# Reshaping a nanobody against ribosomal protein uS5

The starting design was a 125-residue nanobody modelled against eukaryotic uS5, a protein of the small ribosomal subunit. Its three binding loops, the CDRs, lay across a strand and a neighbouring helix of the target. All structures and outcomes here come from prediction, not measurement, and real binding may differ.

Target: MAERGGFGRGRGGAGGRGRRGPRRGGKKEEDKEWVPVTKLGRLVKDGKIKSMEEIYLFSLPVKEFQIIDLFLPALKDEVMKIMPVQKQTSAGQRTRFKAFVAVGDFDGHVGLGIKCAKEVATAIRGAIISAKLSIVPVRRGYWGSHIAEPHTVPCKVSGKSGSVMCRLIPAPRGTGIVAAPASKRMLQMAGIQDCYTQSKGCTATQGNFLKATMAALAKTYQFQSPDLWNVIAPGLTPYDEHSSWLAIAAKKAANY

Starting nanobody: QVQLVESGGGLVQTGGSLRLSCAASGRTSGIKAMGWFRQAPGKEREFVSSIIWSVGEPFYANSVKGRFTISRDNAKNTVYLQMNSLKAEDTAVYYCAAGGHLYYIDSPPGGYIYWGQGTQVTVSS

The two are predicted to dock like this:
Amino acid sequence: MAERGGFGRGRGGAGGRGRRGPRRGGKKEEDKEWVPVTKLGRLVKDGKIKSMEEIYLFSLPVKEFQIIDLFLPALKDEVMKIMPVQKQTSAGQRTRFKAFVAVGDFDGHVGLGIKCAKEVATAIRGAIISAKLSIVPVRRGYWGSHIAEPHTVPCKVSGKSGSVMCRLIPAPRGTGIVAAPASKRMLQMAGIQDCYTQSKGCTATQGNFLKATMAALAKTYQFQSPDLWNVIAPGLTPYDEHSSWLAIAAKKAANY
Amino acid sequence: QVQLVESGGGLVQTGGSLRLSCAASGRTSGIKAMGWFRQAPGKEREFVSSIIWSVGEPFYANSVKGRFTISRDNAKNTVYLQMNSLKAEDTAVYYCAAGGHLYYIDSPPGGYIYWGQGTQVTVSS
């Protein structure tokens, strides 16, 4: 009840300057403190995991988007597509909305989220969260000389969704991204500067086209899996390394 | 660094129509959404309508659904609000807003960074 105090009585009393209230555009609600509900969340919040690369190294599942927000504060989101869909119910057909949202930092991290809901705004909010939870690292490479920063895909990679296939092909510096608009935007958000693409299947099904592009981007690290296994030779997983601490943390949460 | 200029306000009779325009200039490349808010005397600024810039999807407050229509012209960086079947309750200063956090597209003004000067809409009988 206490929250309601001065809030509902009208304009900000004291200053007369509360035309828009205390919050500014672009800010999220700051009064919510994140309480982790997963082992990974607890480790991240306590500072025992320092980077997304540690999470990727051990393929740890990310189930709390707050983990992503902590490590990747520069993520940008963009609505890629909104489409009406029909849901059959016992009372008849109901229109729902499917939203496709891409997120990326333009520097090696990209995600695609899809959510269906009764209202478009709800679908968008859910798709943003889903996109964050789907973030993958994108490996970049060189077309030719290893000069300056990596700028293209490291090799030809392909992704499929339904009957749609999207192939990403390394390209020389200065080529730019040669792709259909939706794929081009996802590649930009992933941090690819130069790339050729090939596609097969019905590109009119833009949802499958986005998914195929995302699948191809995810494969940029998969060709290095044997090399990563040999080079990284990792020790204990974070769960094993901190097992005693995690057990204590779980007991404290239960006693609250 | 983004400037918003509203136009089209005025005096109109109940049941009448007005069309508001808002042109954006400056560094507009980062704008994710544009919308309209209004503030009646003695009340807080409230959401009226918004539109997602990338896909053109509109949003409306319940009080204006079916009467107001938002649209955009990407080439002119301009958003329009067609207001039909106006009521006395629609009397307010209408503000154009831009930027936006997609999470808050259909709700509080805190999701918008840039604001116009406002244009008066008065509905009389």
């Amino acid at each position: 009840m206490a929250e309601r105090g001065g809030f509902g009585r009208g304009r900000g009393g004291a200053g007369g300057r509360g035309r828009r209230g205390p919050r500014r555009g672009g800010k999220k609600e700051e009064d919510k403190e994140w309480v982790p509900v997963t082992k990974l969340g607890r480790l991240v919040k306590d500072g025992k995991i320092k980077s997304m690369e540690e999470i990727y190294l051990f393929s740890l599942p990310v189930k709390e988007f707050q983990i992503i927000d902590l490590f990747l504060p520069a993520l940008k989101d963009e609505v890629m597509k909104i489409m009406p869909v029909q849901k059959q119910t016992s009372a008849g057909q109901r229109t729902r909305f499917k939203a496709f949202v891409a997120v990326g930092d333009f520097d090696g991290h990209v995600g695609l989220g899809i959510k269906c809901a009764k209202e478009v705004a709800t679908a968008i909010r859910g798709a943003i969260i889903s996109a964050k939870l789907s973030i993958v690292p994108v490996r970049r490479g060189y077309w030719g000389s290893h000069i300056a920063e990596p700028h293209t895909v490291p090799c030809k990679v392909s992704g499929k969704s339904g009957s749609v296939m999207c192939r990403l092909i390394p390209a020389p510096r200065g080529t730019g991204i040669v792709a259909a608009p939706a794929s081009k935007r996802m590649l930009q958000m992933a941090g690819i500067q130069d790339c050729y693409t090939q596609s097969k299947g019905c590109t009119a099904t833009q949802g499958n086209f986005l998914k195929a592009t995302m699948a191809a981007l995810a494969k940029t690290y998969q060709f290095q899996s044997p090399d990563l296994w040999n080079v990284i030779a990792p020790g204990l997983t974070p769960y094993d390394e901190h097992s005693s601490w995690l057990a204590i943390a779980a007991k404290k949460a239960a006693n609250y | 660094q983004v400037q918003l200029v509203e136009s089209g306000g005025g005096l109109v009779q109940t049941g009448g129509s007005l069309r508001l325009s808002c042109a954006a200039s400056g560094r507009t490349s980062g704008i994710k959404a544009m919308g309209w808010f209004r503030q009646a005397p003695g009340k807080e600024r409230e959401f009226v309508s918004s539109i997602i810039w990338s896909v053109g999807e509109p949003f409306y407050a319940n009080s204006v659904k079916g009467r107001f229509t938002i649209s955009r012209d990407n080439a002119k960086n301009t958003v329009y609000l067609q207001m039909n079947s106006l009521k006395a309750e629609d009397t307010a200063v209408y503000y154009c807003a831009a930027g936006g956090h997609l999470y808050y597209i259909d709700s509080p003004p805190g999701g918008y960074i840039y604001w116009g000067q406002g244009t008066q809409v008065t509905v009389s009988s």

Numbering is sequential along each chain, with no antibody scheme applied.

The target's strand offered acidic Asp77 and Glu78, followed by hydrophobic Val79 and Ile82. The nanobody's Lys32, in CDR1, formed a salt bridge with Asp77, while CDR2 covered the strand and reached the helix at Val120 and Ala121. In CDR3, Leu102 rested on the strand, and Tyr103 and Asp106 held the helix's Arg125.

Each variant was built on the best design so far, called the reference, and compared with it.

## Ser54→Glu and Ile105→Leu

This variant came out about level with the reference in the prediction and was not kept. In CDR2, Ser54 had rested against the target's Glu78 and hydrogen-bonded to the backbone of Val79. Glutamate lost that bond and put like charges close together, while Leu105 gave up a faint touch on the target's Ala121. The pose shifted, however, bringing the nanobody's Ile52 onto Ile124 and its Val55 onto Ile82, which may have offset the losses.

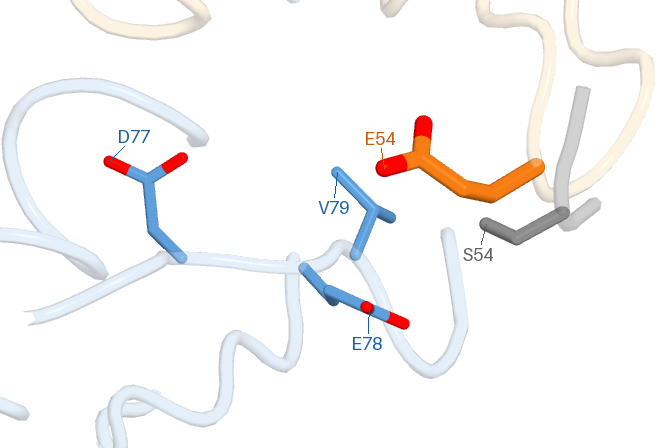
Ser54→Glu beside the target's Asp77, Glu78 and Val79, with the old side chain gray, the new one orange and target residues blue. Here and below, any dashes link polar atoms that lie close in one sampled model; the text follows the consensus of the predictions, so the two can differ.

## Leu102→Arg and Asp106→Tyr

Together these CDR3 changes were predicted to weaken binding greatly. Leu102 had lain against the target's Asp77, Glu78 and Val79, and Asp106 had paired with Arg125. The variant could not be placed reliably, so its contacts are unknown. Tyrosine cannot make that salt bridge, and arginine may have been too long for the space beside the strand.

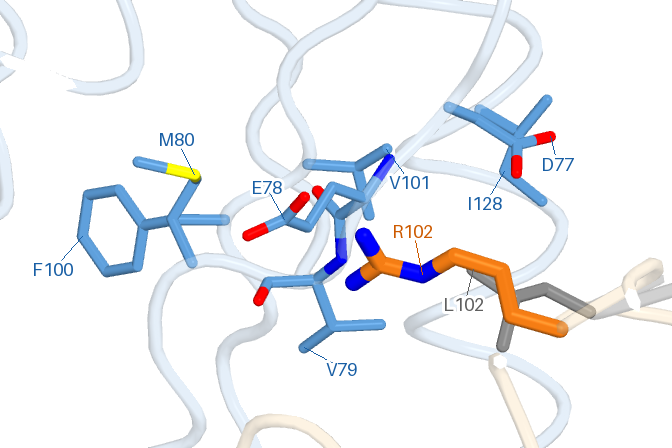
Leu102→Arg laid onto the earlier pose, with the target's Asp77, Glu78, Val79 and Met80.

## Ser54→Met, Tyr104→Glu and Ile105→Phe

The prediction put this variant far behind, with no dependable pose. Methionine removed the small polar side chain beside the target's Val79, glutamate replaced a ring that had leaned on its Lys28, and phenylalanine added bulk near its Ala121. Any of these could have been responsible.

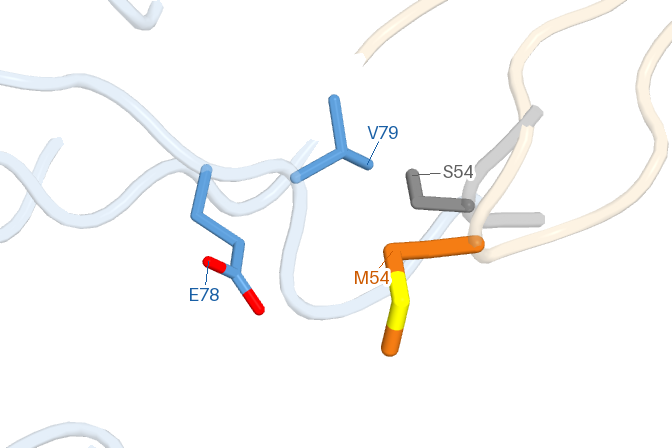
Ser54→Met near the target's Glu78 and Val79.

## Ser54→Trp, Glu57→Val and Gly110→Asp

Predicted binding again weakened sharply, and the arrangement of the complex was uncertain. Tryptophan may have crowded the target's strand, while valine shortened a CDR2 side chain that had reached its Ile82 and Val120. Gly110 had no lasting target contact, though replacing a glycine can restrict how a loop bends.

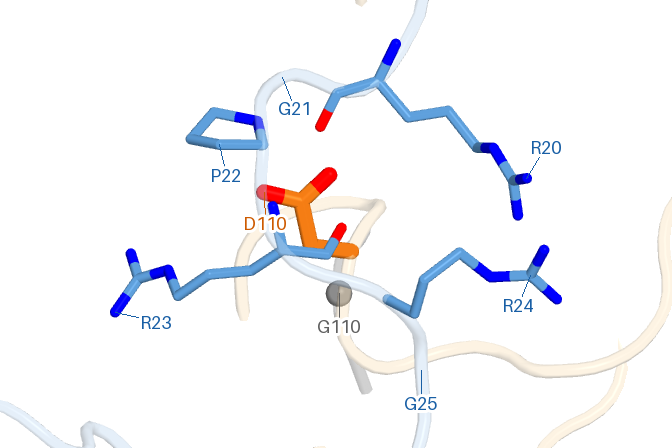
Gly110→Asp laid onto the earlier pose, near the target's Arg20, Arg23 and Arg24.

## Glu57→Pro, Leu102→Ile and Tyr104→Phe

This combination fell far behind in the prediction and gave no trustworthy pose. The CDR3 changes were chemically mild, although isoleucine branches closer to the backbone than leucine does. Proline constrains the backbone itself and might have distorted CDR2 where it met the target's Ile82 and Val120, but it was not tested alone.

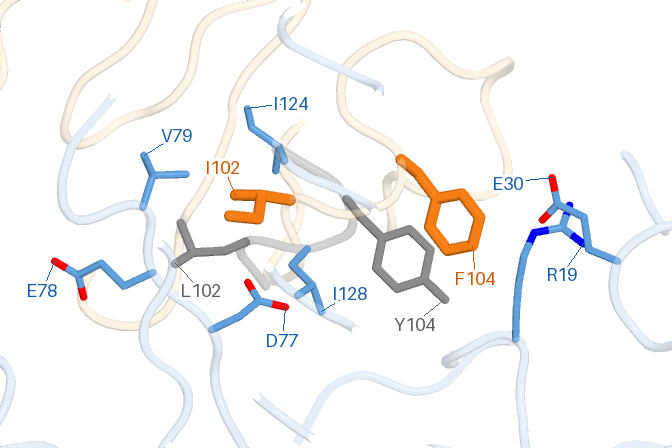
Leu102→Ile and Tyr104→Phe, with target residues including Glu30, Asp77, Val79 and Ile128.

## Leu102→Ser, Pro108→Tyr and Ile113→Asp

These CDR3 changes were predicted to strengthen binding greatly, and the variant became the reference. Where leucine had only rested on the strand, Ser102 hydrogen-bonded to the target's Asp77, with both backbone and side-chain bonding involved. A small hydroxyl-bearing residue plausibly suits a carboxylate better than a hydrocarbon does.

The pose shifted, and the nanobody's Lys32 moved its salt bridge from Asp77 to Glu78, also coming near the like-charged Arg185. Tyr108 only grazed the target's Lys27 and Glu30, and Asp113 lost isoleucine's faint touch on Arg20. Serine offered the clearest explanation, though the gain belonged to the whole set.

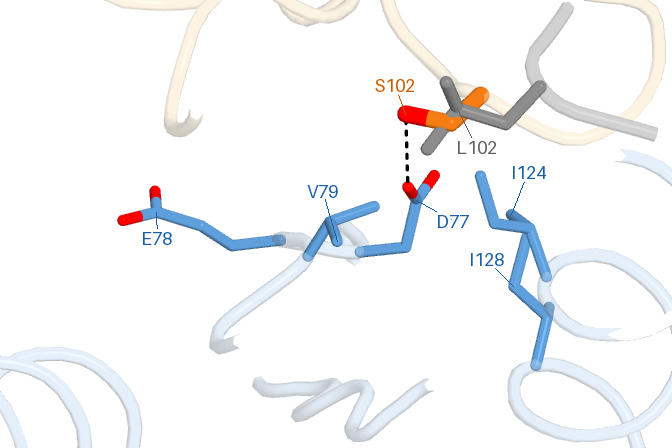
Leu102→Ser with the target's Asp77, Glu78, Val79, Ile124 and Ile128.

## Ser102→Lys, Tyr104→Leu and Gly111→Asp

This variant came out far behind the new reference in the prediction. The nanobody took a different pose, in which none of the changed residues held on to the target. Lysine might seem a natural partner for the target's Asp77, yet serine's hydrogen bonds vanished with no salt bridge to replace them. Fit may matter more here than opposite charge.

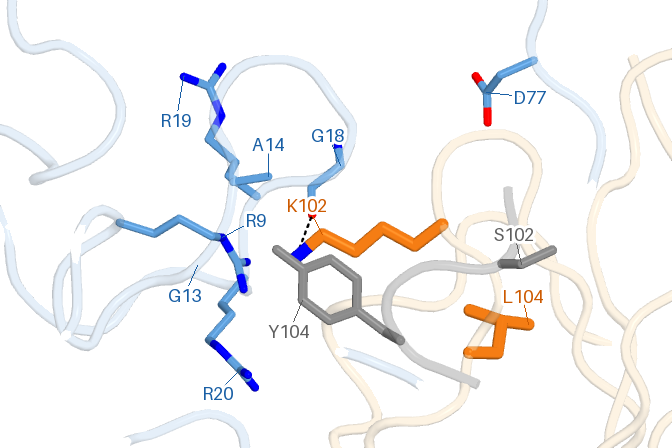
Ser102→Lys and Tyr104→Leu, with target residues including Arg19, Arg20 and Asp77.

## Lys32→Asn and Tyr103→Met

A large weakening of binding was predicted for this pair. Asn32 hydrogen-bonded to the backbone of the target's Asp77 but could not keep the salt bridge to Glu78. Met103 covered the same helix residues as tyrosine had, Arg125, Ile128 and Ile129, while the nanobody's Asp106 slipped off Ala121. The lost charge pair is a plausible cause, as is trading a flat ring for a flexible chain.

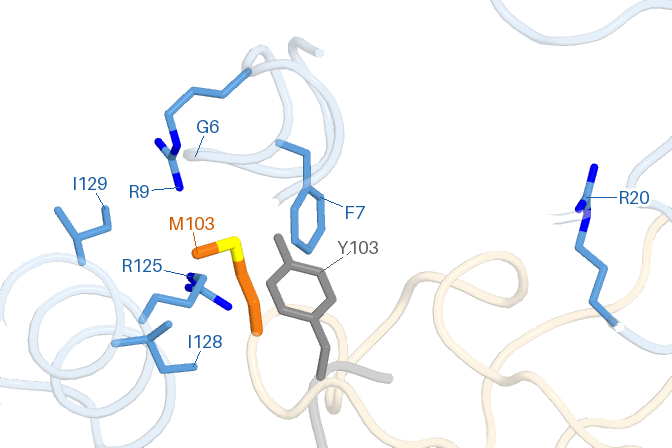
Tyr103→Met with target residues including Arg125, Ile128 and Ile129.

## Lys32→Arg and Phe59→Gly

The variant landed far behind in the prediction, without a settled pose. Arginine preserved the positive charge near the target's Glu78, though with a larger head group close to Arg185. Glycine removed the entire CDR2 ring that had covered the target's Val120 and Ala121, and that lost hydrophobic contact seems the likelier problem.

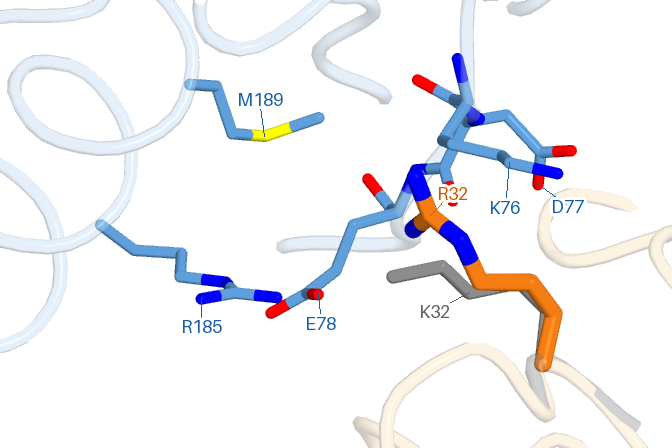
Lys32→Arg laid onto the earlier pose, near the target's Asp77, Glu78 and Arg185.

## Ile52→Ala and Tyr103→Asn

These changes were expected to weaken binding severely, and no reliable complex emerged. Ile52 had bridged the target's strand and helix at Val79 and Ile124, and Tyr103 had covered Arg125, Ile128 and Ile129. Both replacements were smaller and less hydrophobic, so they probably left these surfaces poorly covered.

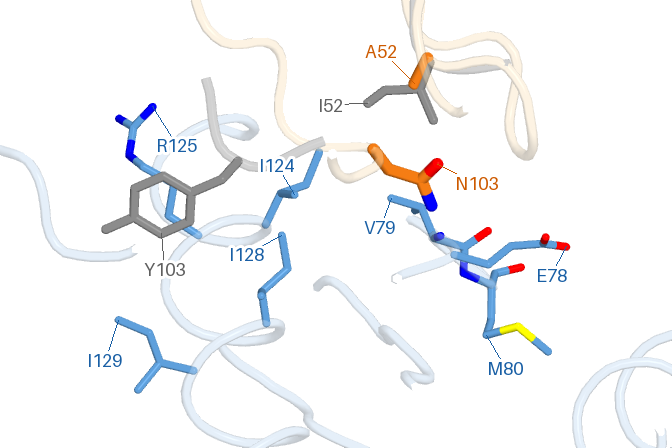
Tyr103→Asn and Ile52→Ala laid onto the earlier pose, with the target's Val79, Ile124, Arg125, Ile128 and Ile129.

## His101→Ser and Tyr108→Pro

This variant came out ahead in the prediction and became the reference. His101 had only brushed the target's Asp77, whereas Ser101 hydrogen-bonded to it, joining the neighbouring Ser102. Restoring the original proline at 108 gave up faint contacts with the target's Lys27 and Glu30, so Tyr108 was apparently dispensable. The added hydrogen bond is the natural explanation, although the changes came together and the pose shifted.

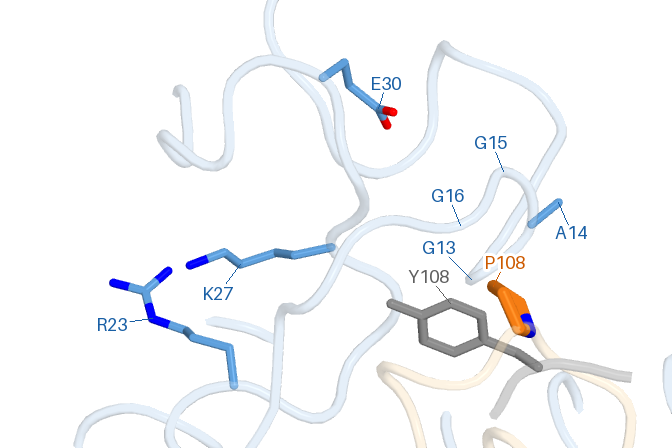
Tyr108→Pro with target residues including Arg23, Lys27 and Glu30.

## Glu57→Tyr and Tyr103→Trp

With these larger rings, the design dropped far behind in the prediction. Tyr57 kept the contacts with the target's Ile82 and Val120 and added Phe97. Trp103 hydrogen-bonded to Asp77 and reached Val79 and Ile124, while leaving Ile129. The richer contacts do not explain the result, but they arose in a different pose, so the extra bulk may not have fitted the earlier one.

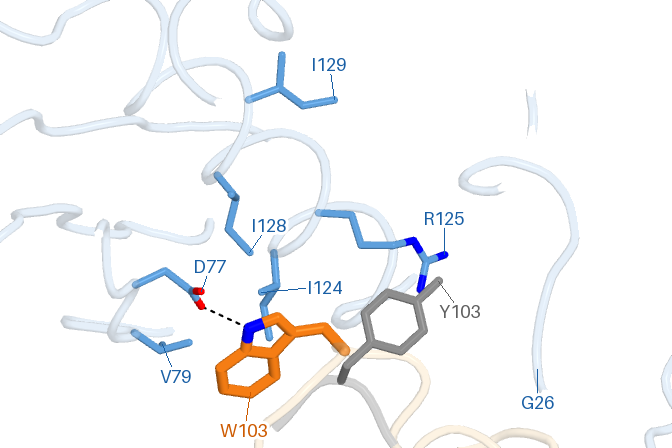
Tyr103→Trp with the target's Asp77, Val79, Ile124, Arg125, Ile128 and Ile129.

## Tyr103→Phe and Pro108→Gly

Predicted binding was essentially unchanged, and the reference stayed. Despite a shift in pose, Phe103 lay on the target's Arg125, Ile128 and Ile129 as tyrosine had, suggesting that the ring mattered more than its hydroxyl. Neither proline nor glycine at 108 made lasting contact.

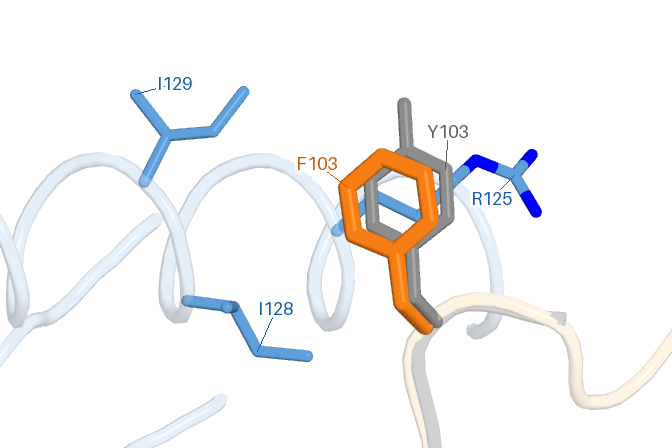
Tyr103→Phe with the old binder laid onto the new pose, beside the target's Arg125, Ile128 and Ile129.

## Phe59→Pro and Tyr103→Ile

The prediction placed this pair far behind and left the pose unresolved. Both aromatic rings on the target's helix were gone, one from Val120 and Ala121 and the other from Arg125, Ile128 and Ile129. The replacements were nonpolar but lacked a broad flat face, and proline may also have strained the backbone.

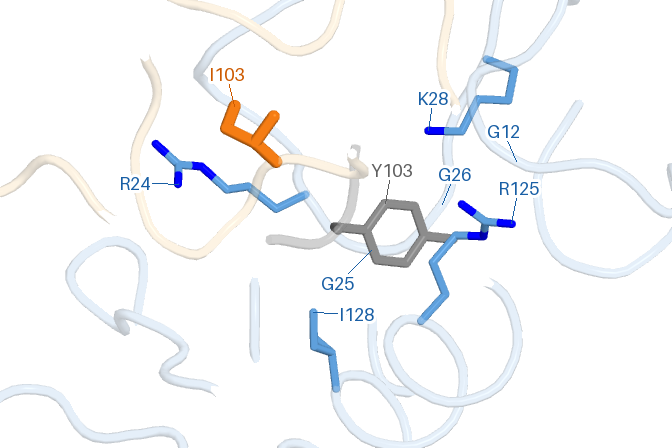
Tyr103→Ile laid onto the earlier pose, with target residues including Lys28, Arg125 and Ile128.

## Tyr103→Phe, Pro108→Tyr and Tyr112→Trp

Binding was predicted to weaken greatly, with no convincing pose. Phe103 and Tyr108 had each been tolerated in other designs, which casts suspicion on Trp112 or on the combination. Tyr112 had made no lasting target contact, so the contacts offer no explanation, though a change in CDR3's shape is possible.

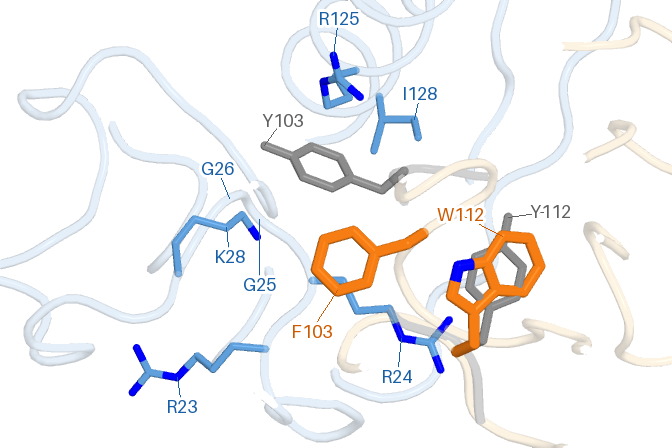
Tyr103→Phe and Tyr112→Trp laid onto the earlier pose, with target residues including Arg24, Lys28, Arg125 and Ile128.

## Lys32→Asn, Ser101→Glu and Asp113→Trp

This variant trailed far behind in the prediction and could not be positioned with confidence. Asparagine removed the positive partner of the target's Glu78, and glutamate replaced a hydrogen-bond donor to Asp77 with a like charge. Both plausibly worked against the acidic strand. Asp113 had no lasting contact, leaving tryptophan's role unclear.

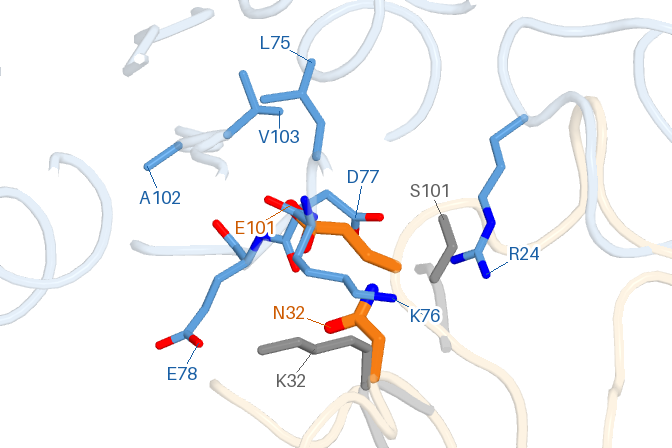
Ser101→Glu and Lys32→Asn laid onto the earlier pose, near the target's Lys76, Asp77 and Glu78.

## Glu57→Ile and Pro108→Ser

The predicted effect was a large weakening of binding. Glu57 had lain against the target's Ile82 and Val120, but in the shifted pose Ile57 made no lasting contact, despite being more hydrophobic. Position 108 stayed clear of the target and had accepted other residues, so the change at 57 is the likelier cause.

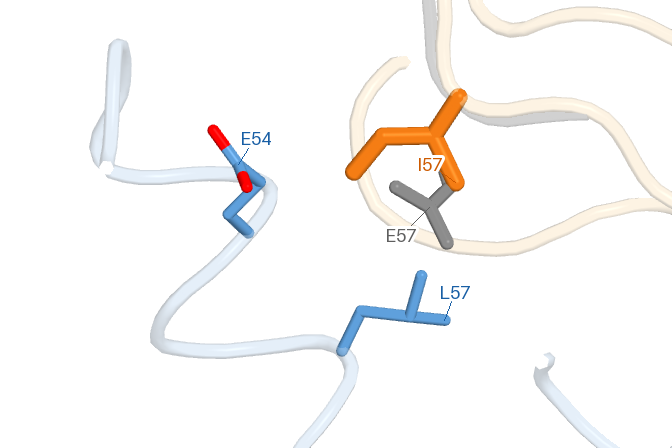
Glu57→Ile with the old binder laid onto the new pose, near the target's Glu54 and Leu57.

## The resulting design

The best design carried His101→Ser, Leu102→Ser and Ile113→Asp, all in CDR3. It came out far ahead of the start in the prediction, with a confidently modelled interface.

Final nanobody: QVQLVESGGGLVQTGGSLRLSCAASGRTSGIKAMGWFRQAPGKEREFVSSIIWSVGEPFYANSVKGRFTISRDNAKNTVYLQMNSLKAEDTAVYYCAAGGSSYYIDSPPGGYDYWGQGTQVTVSS

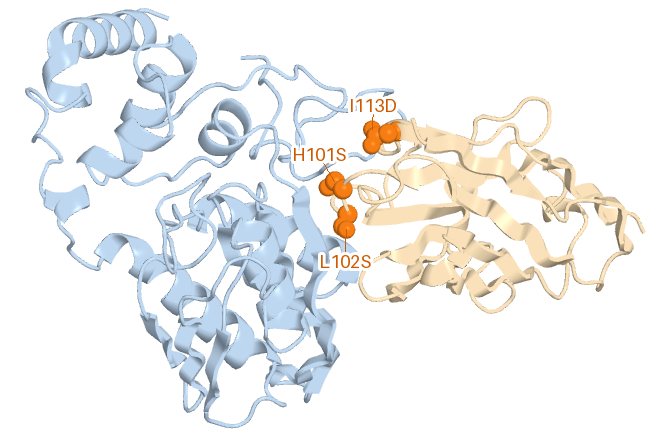
The final complex, with the target pale blue, the nanobody pale orange and side chains that differ from the start as orange spheres.

## What uS5 wants from a binder

At the target's acidic strand, the predictions favor small hydrogen-bond donors facing Asp77, here Ser101 and Ser102, and a positive partner for Glu78, here Lys32. The nanobody's Ser54 bonded to the Val79 backbone, although one variant gave up that bond without falling behind.

Toward the helix, they favor hydrophobic cover of the appropriate shape. That meant Ile52 and Val55 over the target's Val79, with Ile52 reaching Ile124, Phe59 over Val120 and Ala121, and tyrosine or phenylalanine at 103 over Arg125, Ile128 and Ile129. The nanobody's Ile105 added contact with Ala121, and its Asp106 supplied a negative partner for Arg125. Glu57 is worth keeping against the target's Ile82 and Val120, since every variant replacing it fell far behind.

The predictions argue against long charged side chains at nanobody positions 101 and 102, removing the charge at 32 or 106, losing the rings at 59 and 103, and enlarging 103 to tryptophan. Because every variant combined changes, these are inferred preferences, and none was established for a single residue alone.